# Fitting a nanobody to an aromatic patch with a polar rim

How does a binder cover a cluster of aromatic rings while satisfying the charged side chains and exposed backbone around it? Burying nonpolar surface is favorable, but every polar group stripped of water needs a new partner. That was the problem posed by this site on the pyrimidine/purine nucleoside phosphorylase from Synergistota, and the binder facing it was a nanobody (VHH). All structures and outcomes here were computed, and none was checked by experiment.

The target sequence: MNVIKNVDIAVNANVYNDGKVTSRTFWTKEGMKKTIGILLPGRYSFSTDGEEKVEITSGFIEVKIHPSCSWVRYGEGEFYVLPASTSFELQCKEIVEYVCSYSNN

The starting nanobody: EVQLVESGGGLVKPGGSLRLSCAASGRTFGINTMAWFRQAPGKEREFVSAISRGGYAIYADSVKGRFTISRDNAKNSLYLQMNSLRAEDTAVYYCAAAHGNFLITDESSFRYWGQGTLVTVSS

Modelled complex:
């Protein structure tokens, strides 16, 4: 089942790279912060604040997490973890959809 | 809507220091990332530094070790301490802000912009 029910949702979207990467923040009933988003084909560089778990819901993405020099590929149903305060790169040749969960300790 | 107002620009000799400030007002509760960009005469606007709400900062290579970004979340304020200034640091400095959770260097990822403050480094 690919439905997340009963959420509070932010009215304003998160928009990056001239619209090529977008997401929308929402909070579950338990108060967990998440984003759901889309990447258009391209290569992108970001850095995290806190730790993030990213689950791919459609498409294939390659991820390179500093200090590693290696790209790792993830597809639908797979996930990766981005450590806090970490630079990373993403690349994809197709539209990628994802859900990101934020650790708050 | 969010409004950003920069201050602290001015004329300074090479090797000198300046501290820029940016005050954010309006609907600031959703702002996670703040940044400084600069534009020298005749050049494209370039990234200088960004900082997350949690205090994690990134810098352009050209300013690492000389510039320090900081923010005061309670005051909705952003700062840039610029030391060891060089002639090539002469530019209009812009404050920028975004809702997104990622730190990023791309100016198209920032929704809100200030009007800029001029920094001139010359003998």
């Amino acid at each position: 089942m690919n439905v997340i029910k009963n959420v509070d949702i932010a009215v304003n979207a998160n928009v990056y790279n001239d619209g090529k990467v977008t997401s929308r923040t929402f909070w579950t009933k338990e108060g967990m912060k998440k984003t759901i988003g889309i990447l258009l084909p391209g290569r992108y560089s970001f850095s995290t604040d806190g730790e993030e778990k990213v689950e791919i819901t459609s498409g294939f993405i390659e991820v390179k997490i500093h200090p590693s020099c290696s790209w790792v590929r993830y597809g639908e149903g797979e996930f990766y973890v981005l450590p806090a305060s970490t630079s990373f790169e993403l690349q994809c040749k197709e539209i990628v959809e994802y859900v990101c969960s934020y650790s708050n300790n | 809507e969010v409004q950003l107002v920069e201050s602290g620009g001015g004329l300074v000799k090479p090797g000198g220091s300046l501290r820029l400030s940016c005050a954010a007002s309006g609907r600031t509760f959703g702002i996670n990332t703040m940044a400084w960009f600069r534009q020298a005469p005749g050049k494209e606007r370039e990234f200088v530094s960004a900082i997350s709400r949690g205090g994690y900062a990134i810098y352009a290579d050209s300013v690492k070790g000389r510039f320090t970004i900081s923010r005061d979340n309670a005051k909705n304020s952003l700062y840039l301490q610029m030391n060891s200034l060089r002639a090539e640091d002469t530019a209009v400095y812009y404050c920028a802000a975004a809702h997104g959770n990622f730190l990023i260097t791309d100016e198209s990822s920032f929704r809100y912009w200030g009007q800029g403050t001029l920094v001139t480094v010359s003998s």

Residues are numbered sequentially along each chain, with no antibody scheme.

In the starting model, the binder's CDR3 loop laid F102 against target Y16, F46, E52 and F88, while its L103 paired backbone to backbone with target S47. CDR2 met target D49 and S85. Each trial altered the running best and was compared with it.

## Trial 1: S108Y

The CDR3 swap S108Y was predicted to be harmless but no help, and the starting design stood. Serine had rested against target D18 and hydrogen-bonded to its backbone. Tyrosine kept the contact and lost the bond, suggesting that the bond was worth little or that the ring made up for it.

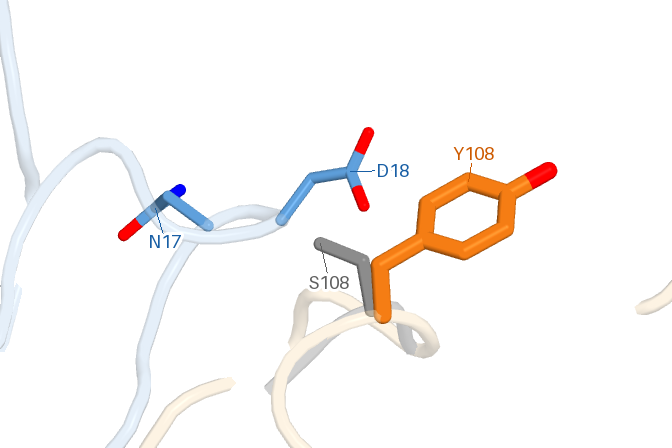
S108Y beside target N17 and D18, with the old side chain gray, the new one orange and target residues blue. Here and below, any dashes link polar atoms that lie close in one sampled model; some don't hold up in repeat predictions, and the text doesn't count them.

## Trial 2: L103E and S109M

Together, L103E and S109M in CDR3 scored below the running best and were dropped. Binder L103 had paired with the backbone of target S47, while S109 had touched target Y16 and bonded to the backbone of N17. The variant could not be placed reliably, so there were no new contacts to read. A charge beside the aromatic patch and a lost hydroxyl were both plausible costs.

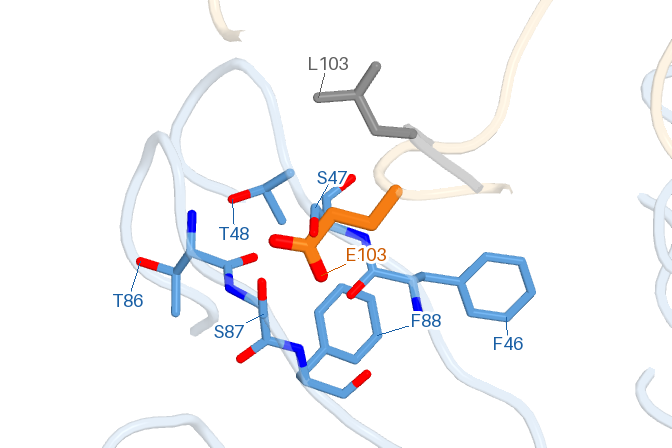
L103E, laid onto the earlier design's pose, near target F46, S47, T48 and F88.

## Trial 3: F102L and L103I

The neighboring swaps F102L and L103I were predicted to improve binding, and both entered the running best. Leucine at 102 still met target Y16, F46 and F88 but no longer pressed against E52. Isoleucine at 103 preserved the backbone pairing and added packing along target S47, T48 and D49.

A closer fit may have outweighed the losses elsewhere: the bond from binder N101 to target Y102, and the packing of binder S108 against target D18. Neither swap could claim the credit alone.

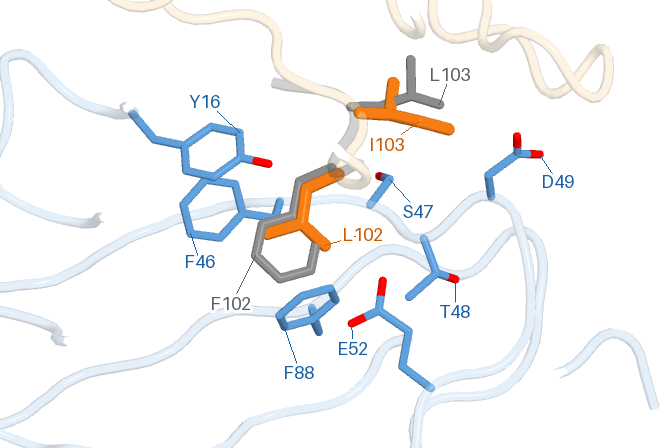
F102L and L103I among target Y16, F46, S47, T48, D49, E52 and F88.

## Trial 4: H99N

With H99N in CDR3, the design scored level with the running best, which was retained. Histidine had only grazed target N14 and Y16, and asparagine did likewise, also brushing A13. Binder N101 regained its bond to target Y102, and binder S108 its packing against target D18, to no evident benefit.

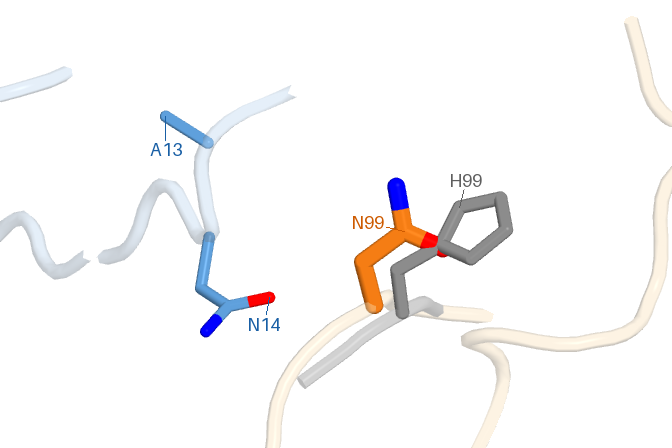
H99N near target A13 and N14.

## Trial 5: S109E

S109E was predicted to impair binding severely and was discarded. Serine had hydrogen-bonded to the backbone of target N17; with glutamate, no dependable arrangement of the complex emerged. Repulsion from target D18 may have contributed. However, the variant carrying uncharged methionine here had also failed to settle, so a need for a small hydrogen-bonding side chain would fit both cases.

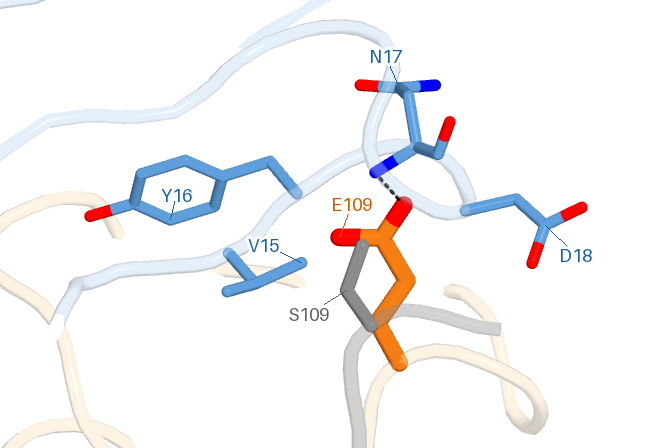
S109E with target V15, Y16, N17 and D18.

## Trial 6: S52G and G54N

In CDR2, S52G and G54N scored above the running best and were carried forward. Removing the serine at 52 gave up a hydrogen bond to target D49, but the new asparagine at 54 supplied one, lay against that aspartate and kept the existing backbone bond. The backbone of binder R53 also engaged D49, while binder L102 lost its backbone bond to target Y16.

Backbone amides are good partners for a carboxylate, and the pair probably let the loop cradle this one more closely.

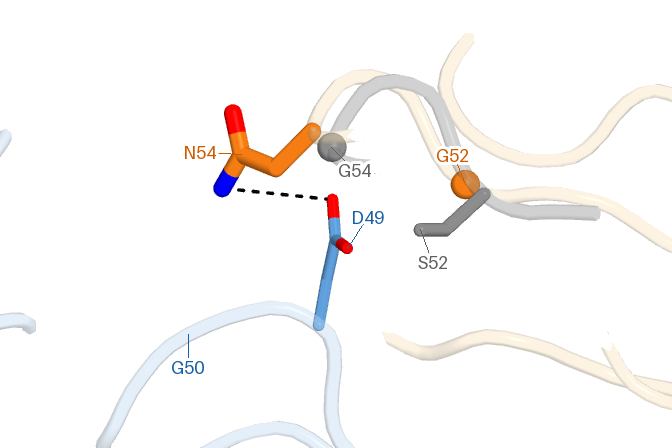
G54N and S52G beside target D49 and G50.

## Trial 7: G100H and I103H

G100H with I103H scored far below the running best, and neither was kept. Binder G100 had made a backbone bond to target N14, whereas histidine leaned on N14 and Y16. At 103, histidine moved among target Y16, F46 and F88, bonding to E52 and the backbone of S47.

The backbone-to-backbone pairing was gone, and the nanobody sat differently. The new contacts thus seemed to reflect a displaced loop, which either swap could have caused.

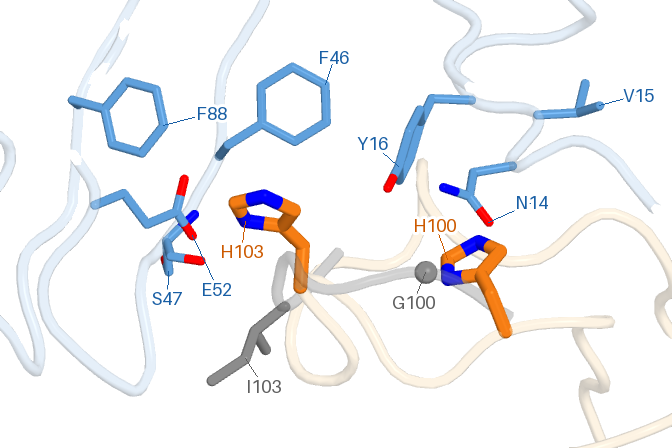
I103H and G100H with target N14, Y16, F46, S47, E52 and F88.

## Trial 8: T33V

The CDR1 swap T33V was predicted to be helpful and joined the running best. Neither threonine nor valine made a lasting contact with the target, so the effect was presumably indirect. Binder Y56 gained packing and a backbone bond with target D49, and binder H99 reached target N12, while binder I103 let go of target T48. Exchanging a hydroxyl for a methyl may have adjusted how the loops supported one another.

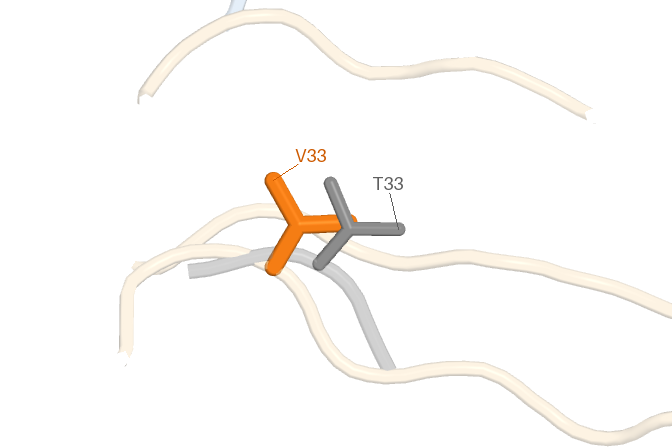
T33V, with no target residue near enough to be drawn.

## Trial 9: R53F

R53F left predicted binding essentially unchanged and was not adopted. Arginine and phenylalanine both bonded to target D49 through their backbone. One might have expected a positive charge near an aspartate to matter, but the contact belonged to the main chain, which apparently served equally well with either side chain.

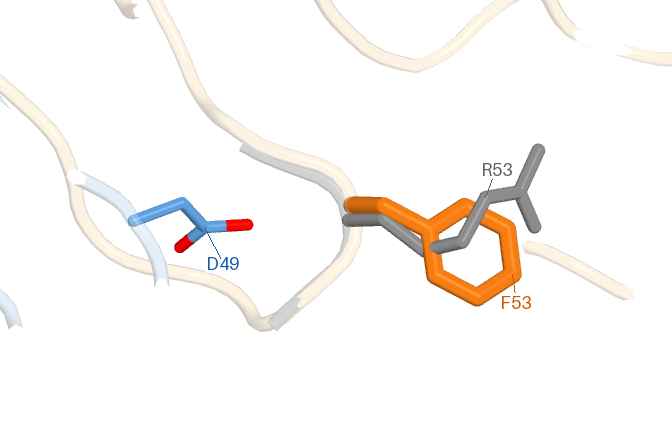
R53F beside target D49.

## Trial 10: G55N and G100Y

The combination of G55N and G100Y was predicted to be very harmful and was set aside. Binder position 55 skimmed target D49 before and after. At 100, tyrosine pressed onto target N14 and Y16, which glycine had hardly reached.

Binder N54 gained a bond to target D49, but binder N101 lost its backbone bond to target Y16, and binder F29 and H99 left target W27 and N12, respectively. Bulk at 100 may have wedged the surfaces apart, though it was not tested alone.

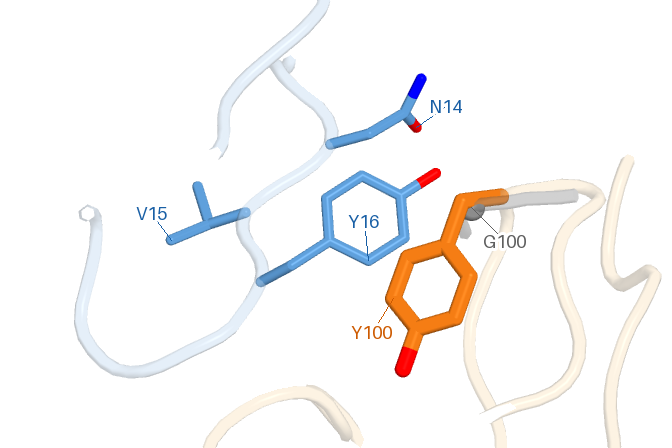
G100Y against target N14, V15 and Y16.

## Trial 11: I104T

I104T in CDR3 scored above the running best and became part of it. Isoleucine had touched target Y16 and F46; threonine touched only F46. Meanwhile, binder D106 settled against target N17 and hydrogen-bonded to its backbone. A smaller, more polar residue at the edge of the aromatic patch may have allowed the next stretch of loop to approach.

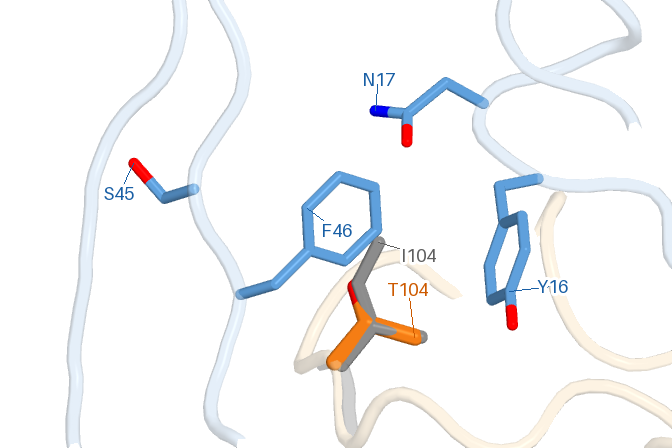
I104T near target Y16, N17, S45 and F46.

## Trial 12: N54R and I58L

N54R and I58L, both in CDR2, were predicted to be neutral together, so the running best stayed. Arginine preserved the backbone bond and packing at target D49 and stretched to G50 and N105. Leucine rested on target S47, which isoleucine had only brushed. The extra contact brought no gain, perhaps because ordering a long, flexible side chain has its own cost.

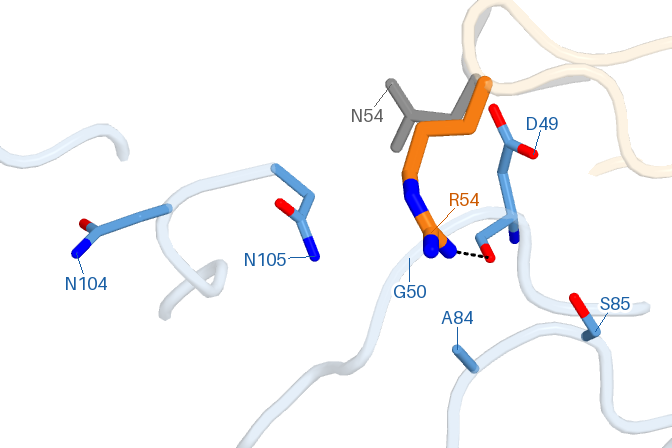
N54R with target D49, G50, S85 and N105.

## Trial 13: Y56D and L102P

Pairing Y56D with L102P was predicted to impair binding, and both were left behind. Aspartate at 56 added hydrogen bonds to target G50 and S85, and binder N54 bonded further to target D49, but the new carboxylate sat close to the like charge of D49.

Proline at 102, having no amide hydrogen, lost the backbone bond to target Y16 seen in the running best, along with packing on T48 and F88. Binder N101 also lost its bond to target Y102. Either repulsion or the poorer fit in the patch could have outweighed the additions.

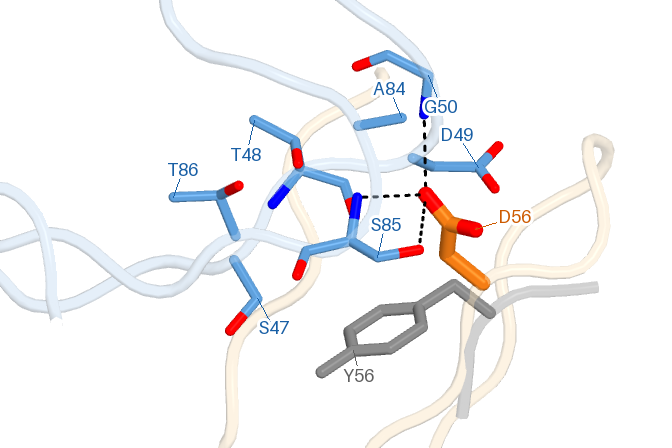
Y56D among target S47, T48, D49, G50 and S85.

## Trial 14: N54R and L102R

A variant with N54R and L102R scored alongside the running best and did not replace it. Binder R54 again reached target G50 and N105, now bonding to the latter's backbone. Binder R102 held the backbone bond to target Y16 and the aromatic contacts, left T48 and formed a salt bridge with E52. The bond from binder N101 to target Y102 disappeared.

Arginine may have been tolerated because its hydrocarbon stem could stand in for leucine while its tip found an opposite charge.

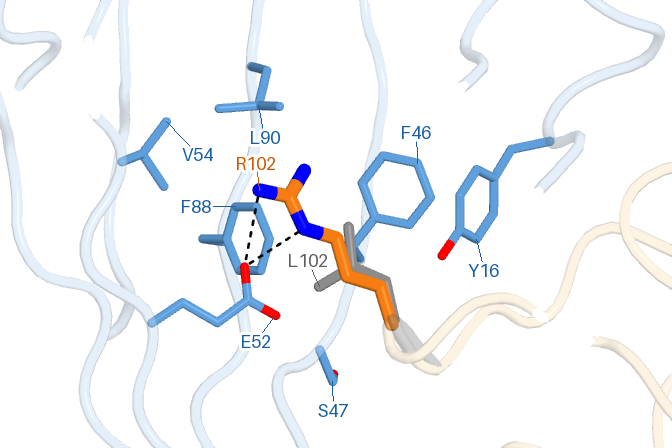
L102R among target Y16, F46, E52 and F88.

## Trial 15: N54S and N101D

N54S with N101D made no appreciable difference to predicted binding and was not retained. Serine traded packing on target D49 for a side-chain hydrogen bond. Aspartate at 101 kept the backbone bond to target Y16 and replaced hydrogen bonds to K33 and Y102 with a salt bridge to K33.

Binder Y56 and R111 lost their bonds to target D49 and A13, respectively. Those losses, or the cost of desolvating a charge, may have canceled any gain.

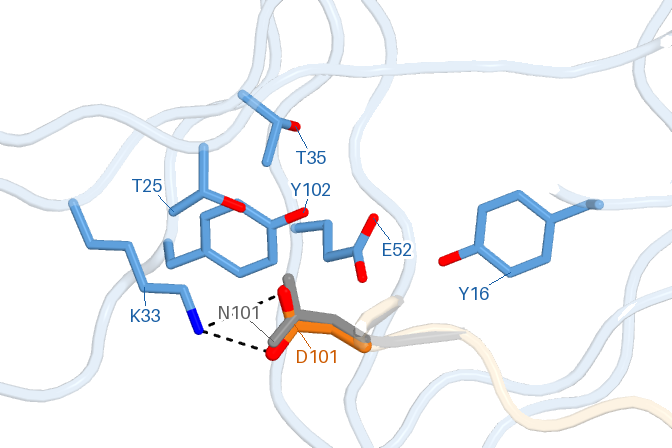
N101D with target Y16, K33, E52 and Y102.

## Trial 16: R53N and T104Y

R53N and T104Y together scored far below the running best and went no further. Asparagine at 53 maintained the backbone bond to target D49, and binder N54 added a bond there. Tyrosine at 104 touched both target Y16 and F46, while binder D106 lost its packing against target N17.

Since position 53 had tolerated phenylalanine and 104 had benefited from threonine, crowding by tyrosine seemed the likelier cause.

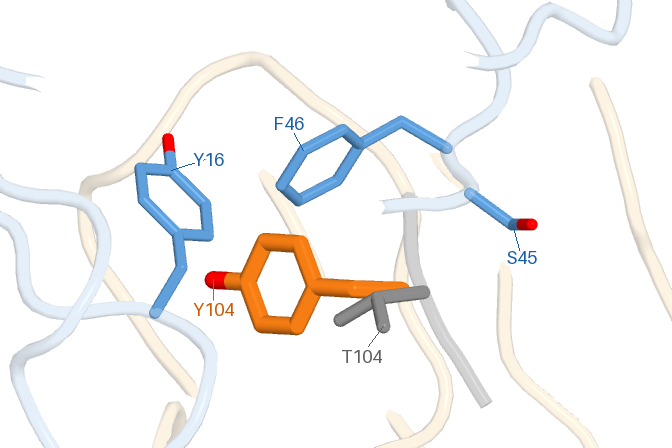
T104Y beside target Y16, S45 and F46.

## Trial 17: Y56R and G100A

Y56R plus G100A was predicted to be harmful, leaving the running best in place. Arginine kept tyrosine's contacts with target D49 and S85 and added hydrogen bonds to both. Alanine bore on target Y16, where glycine had made only glancing contact. Binder N101 switched a bond from target Y102 to T25, and binder L102 came against target E52.

Even a methyl at 100 may have nudged CDR3, although a cost from arginine could not be excluded.

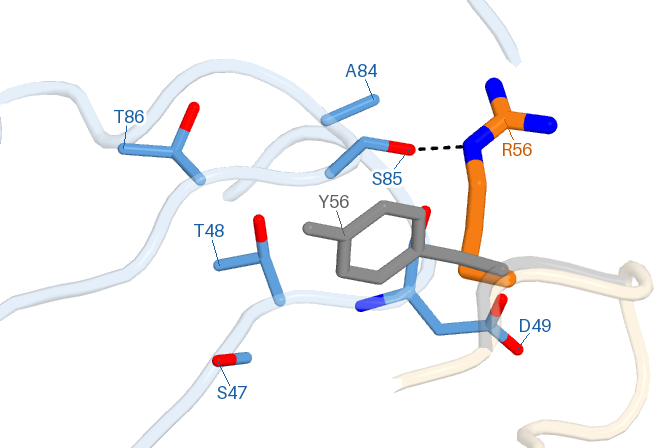
Y56R near target S47, T48, D49 and S85.

## Trial 18: L102I

On its own, L102I scored below the running best, so leucine stayed. Isoleucine retained the backbone bond to target Y16 and the aromatic contacts but exchanged T48 for E52. Binder N101 lost its bond to target Y102, an insufficient explanation because other variants had lost it without penalty. Branching next to the backbone may have fitted less well, bringing hydrocarbon against a carboxylate with no compensating charge.

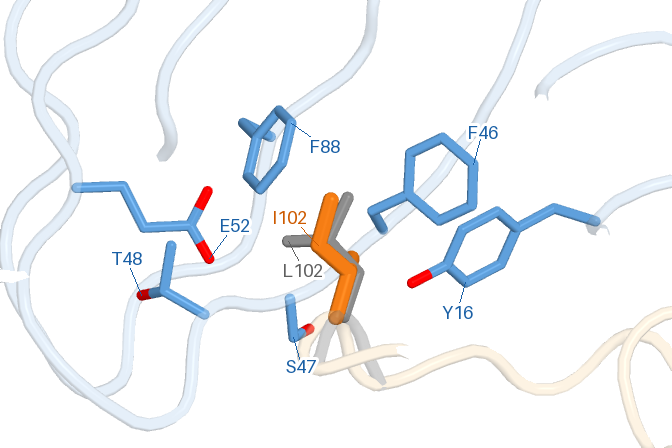
L102I among target Y16, F46, T48, E52 and F88.

## Trial 19: N32Q and N54S

N32Q in CDR1 and N54S in CDR2 were predicted to be harmless, but offered no advantage and were not kept. Binder position 32 remained at the fringe of target K33, and serine again hydrogen-bonded to target D49. Binder F29 slipped off target W27 and binder Y56 lost its backbone bond to target D49, with little net effect.

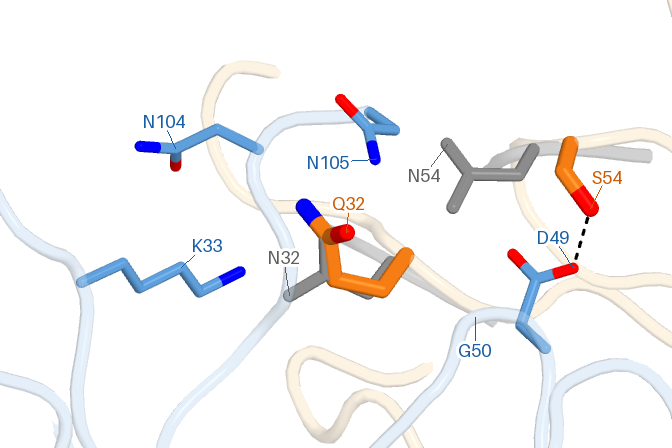
N54S and N32Q with target K33, D49, G50 and N105.

## The resulting design and what the target favors

The overall best design emerged from trial 11 and carried T33V, S52G, G54N, F102L, L103I and I104T. It scored far above the start, and its interface was predicted with confidence.

Its sequence: EVQLVESGGGLVKPGGSLRLSCAASGRTFGINVMAWFRQAPGKEREFVSAIGRNGYAIYADSVKGRFTISRDNAKNSLYLQMNSLRAEDTAVYYCAAAHGNLITTDESSFRYWGQGTLVTVSS

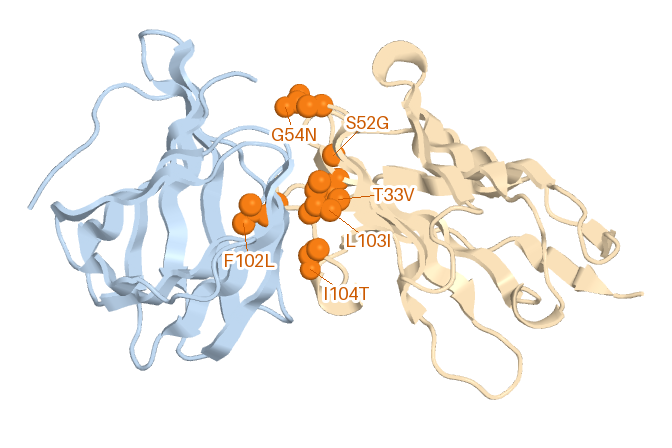
The whole final complex, with the target pale blue, the binder pale orange and side chains that differ from the start as orange spheres.

At the aromatic patch of target Y16, F46 and F88, the predictions favored a compact CDR3. That meant leucine at binder 102, isoleucine at 103 with its backbone paired to target S47, and a modest threonine at 104. Arginine at 102 was tolerated in a paired swap, where it reached target E52. Around the patch, they favored a small hydroxyl at binder 109 for the backbone of target N17, and accepted asparagine or aspartate at binder 101 facing target K33.

At target D49, they favored a CDR2 that offered backbone hydrogen bonds from positions 53, 54 and 56, with glycine at 52 and some freedom in the side chains at 53 and 54. Valine at binder 33 helped without any steady contact of its own.

The predictions argued directly against glutamate at binder 109 and isoleucine at 102. Paired swaps also cautioned against replacing glycine at 100, and against proline at 102, glutamate or histidine at 103, a large ring at 104 and charge at 56. Above all, they favored side chains that let the loops lie close and keep their backbone bonds, since added contacts alone often brought nothing.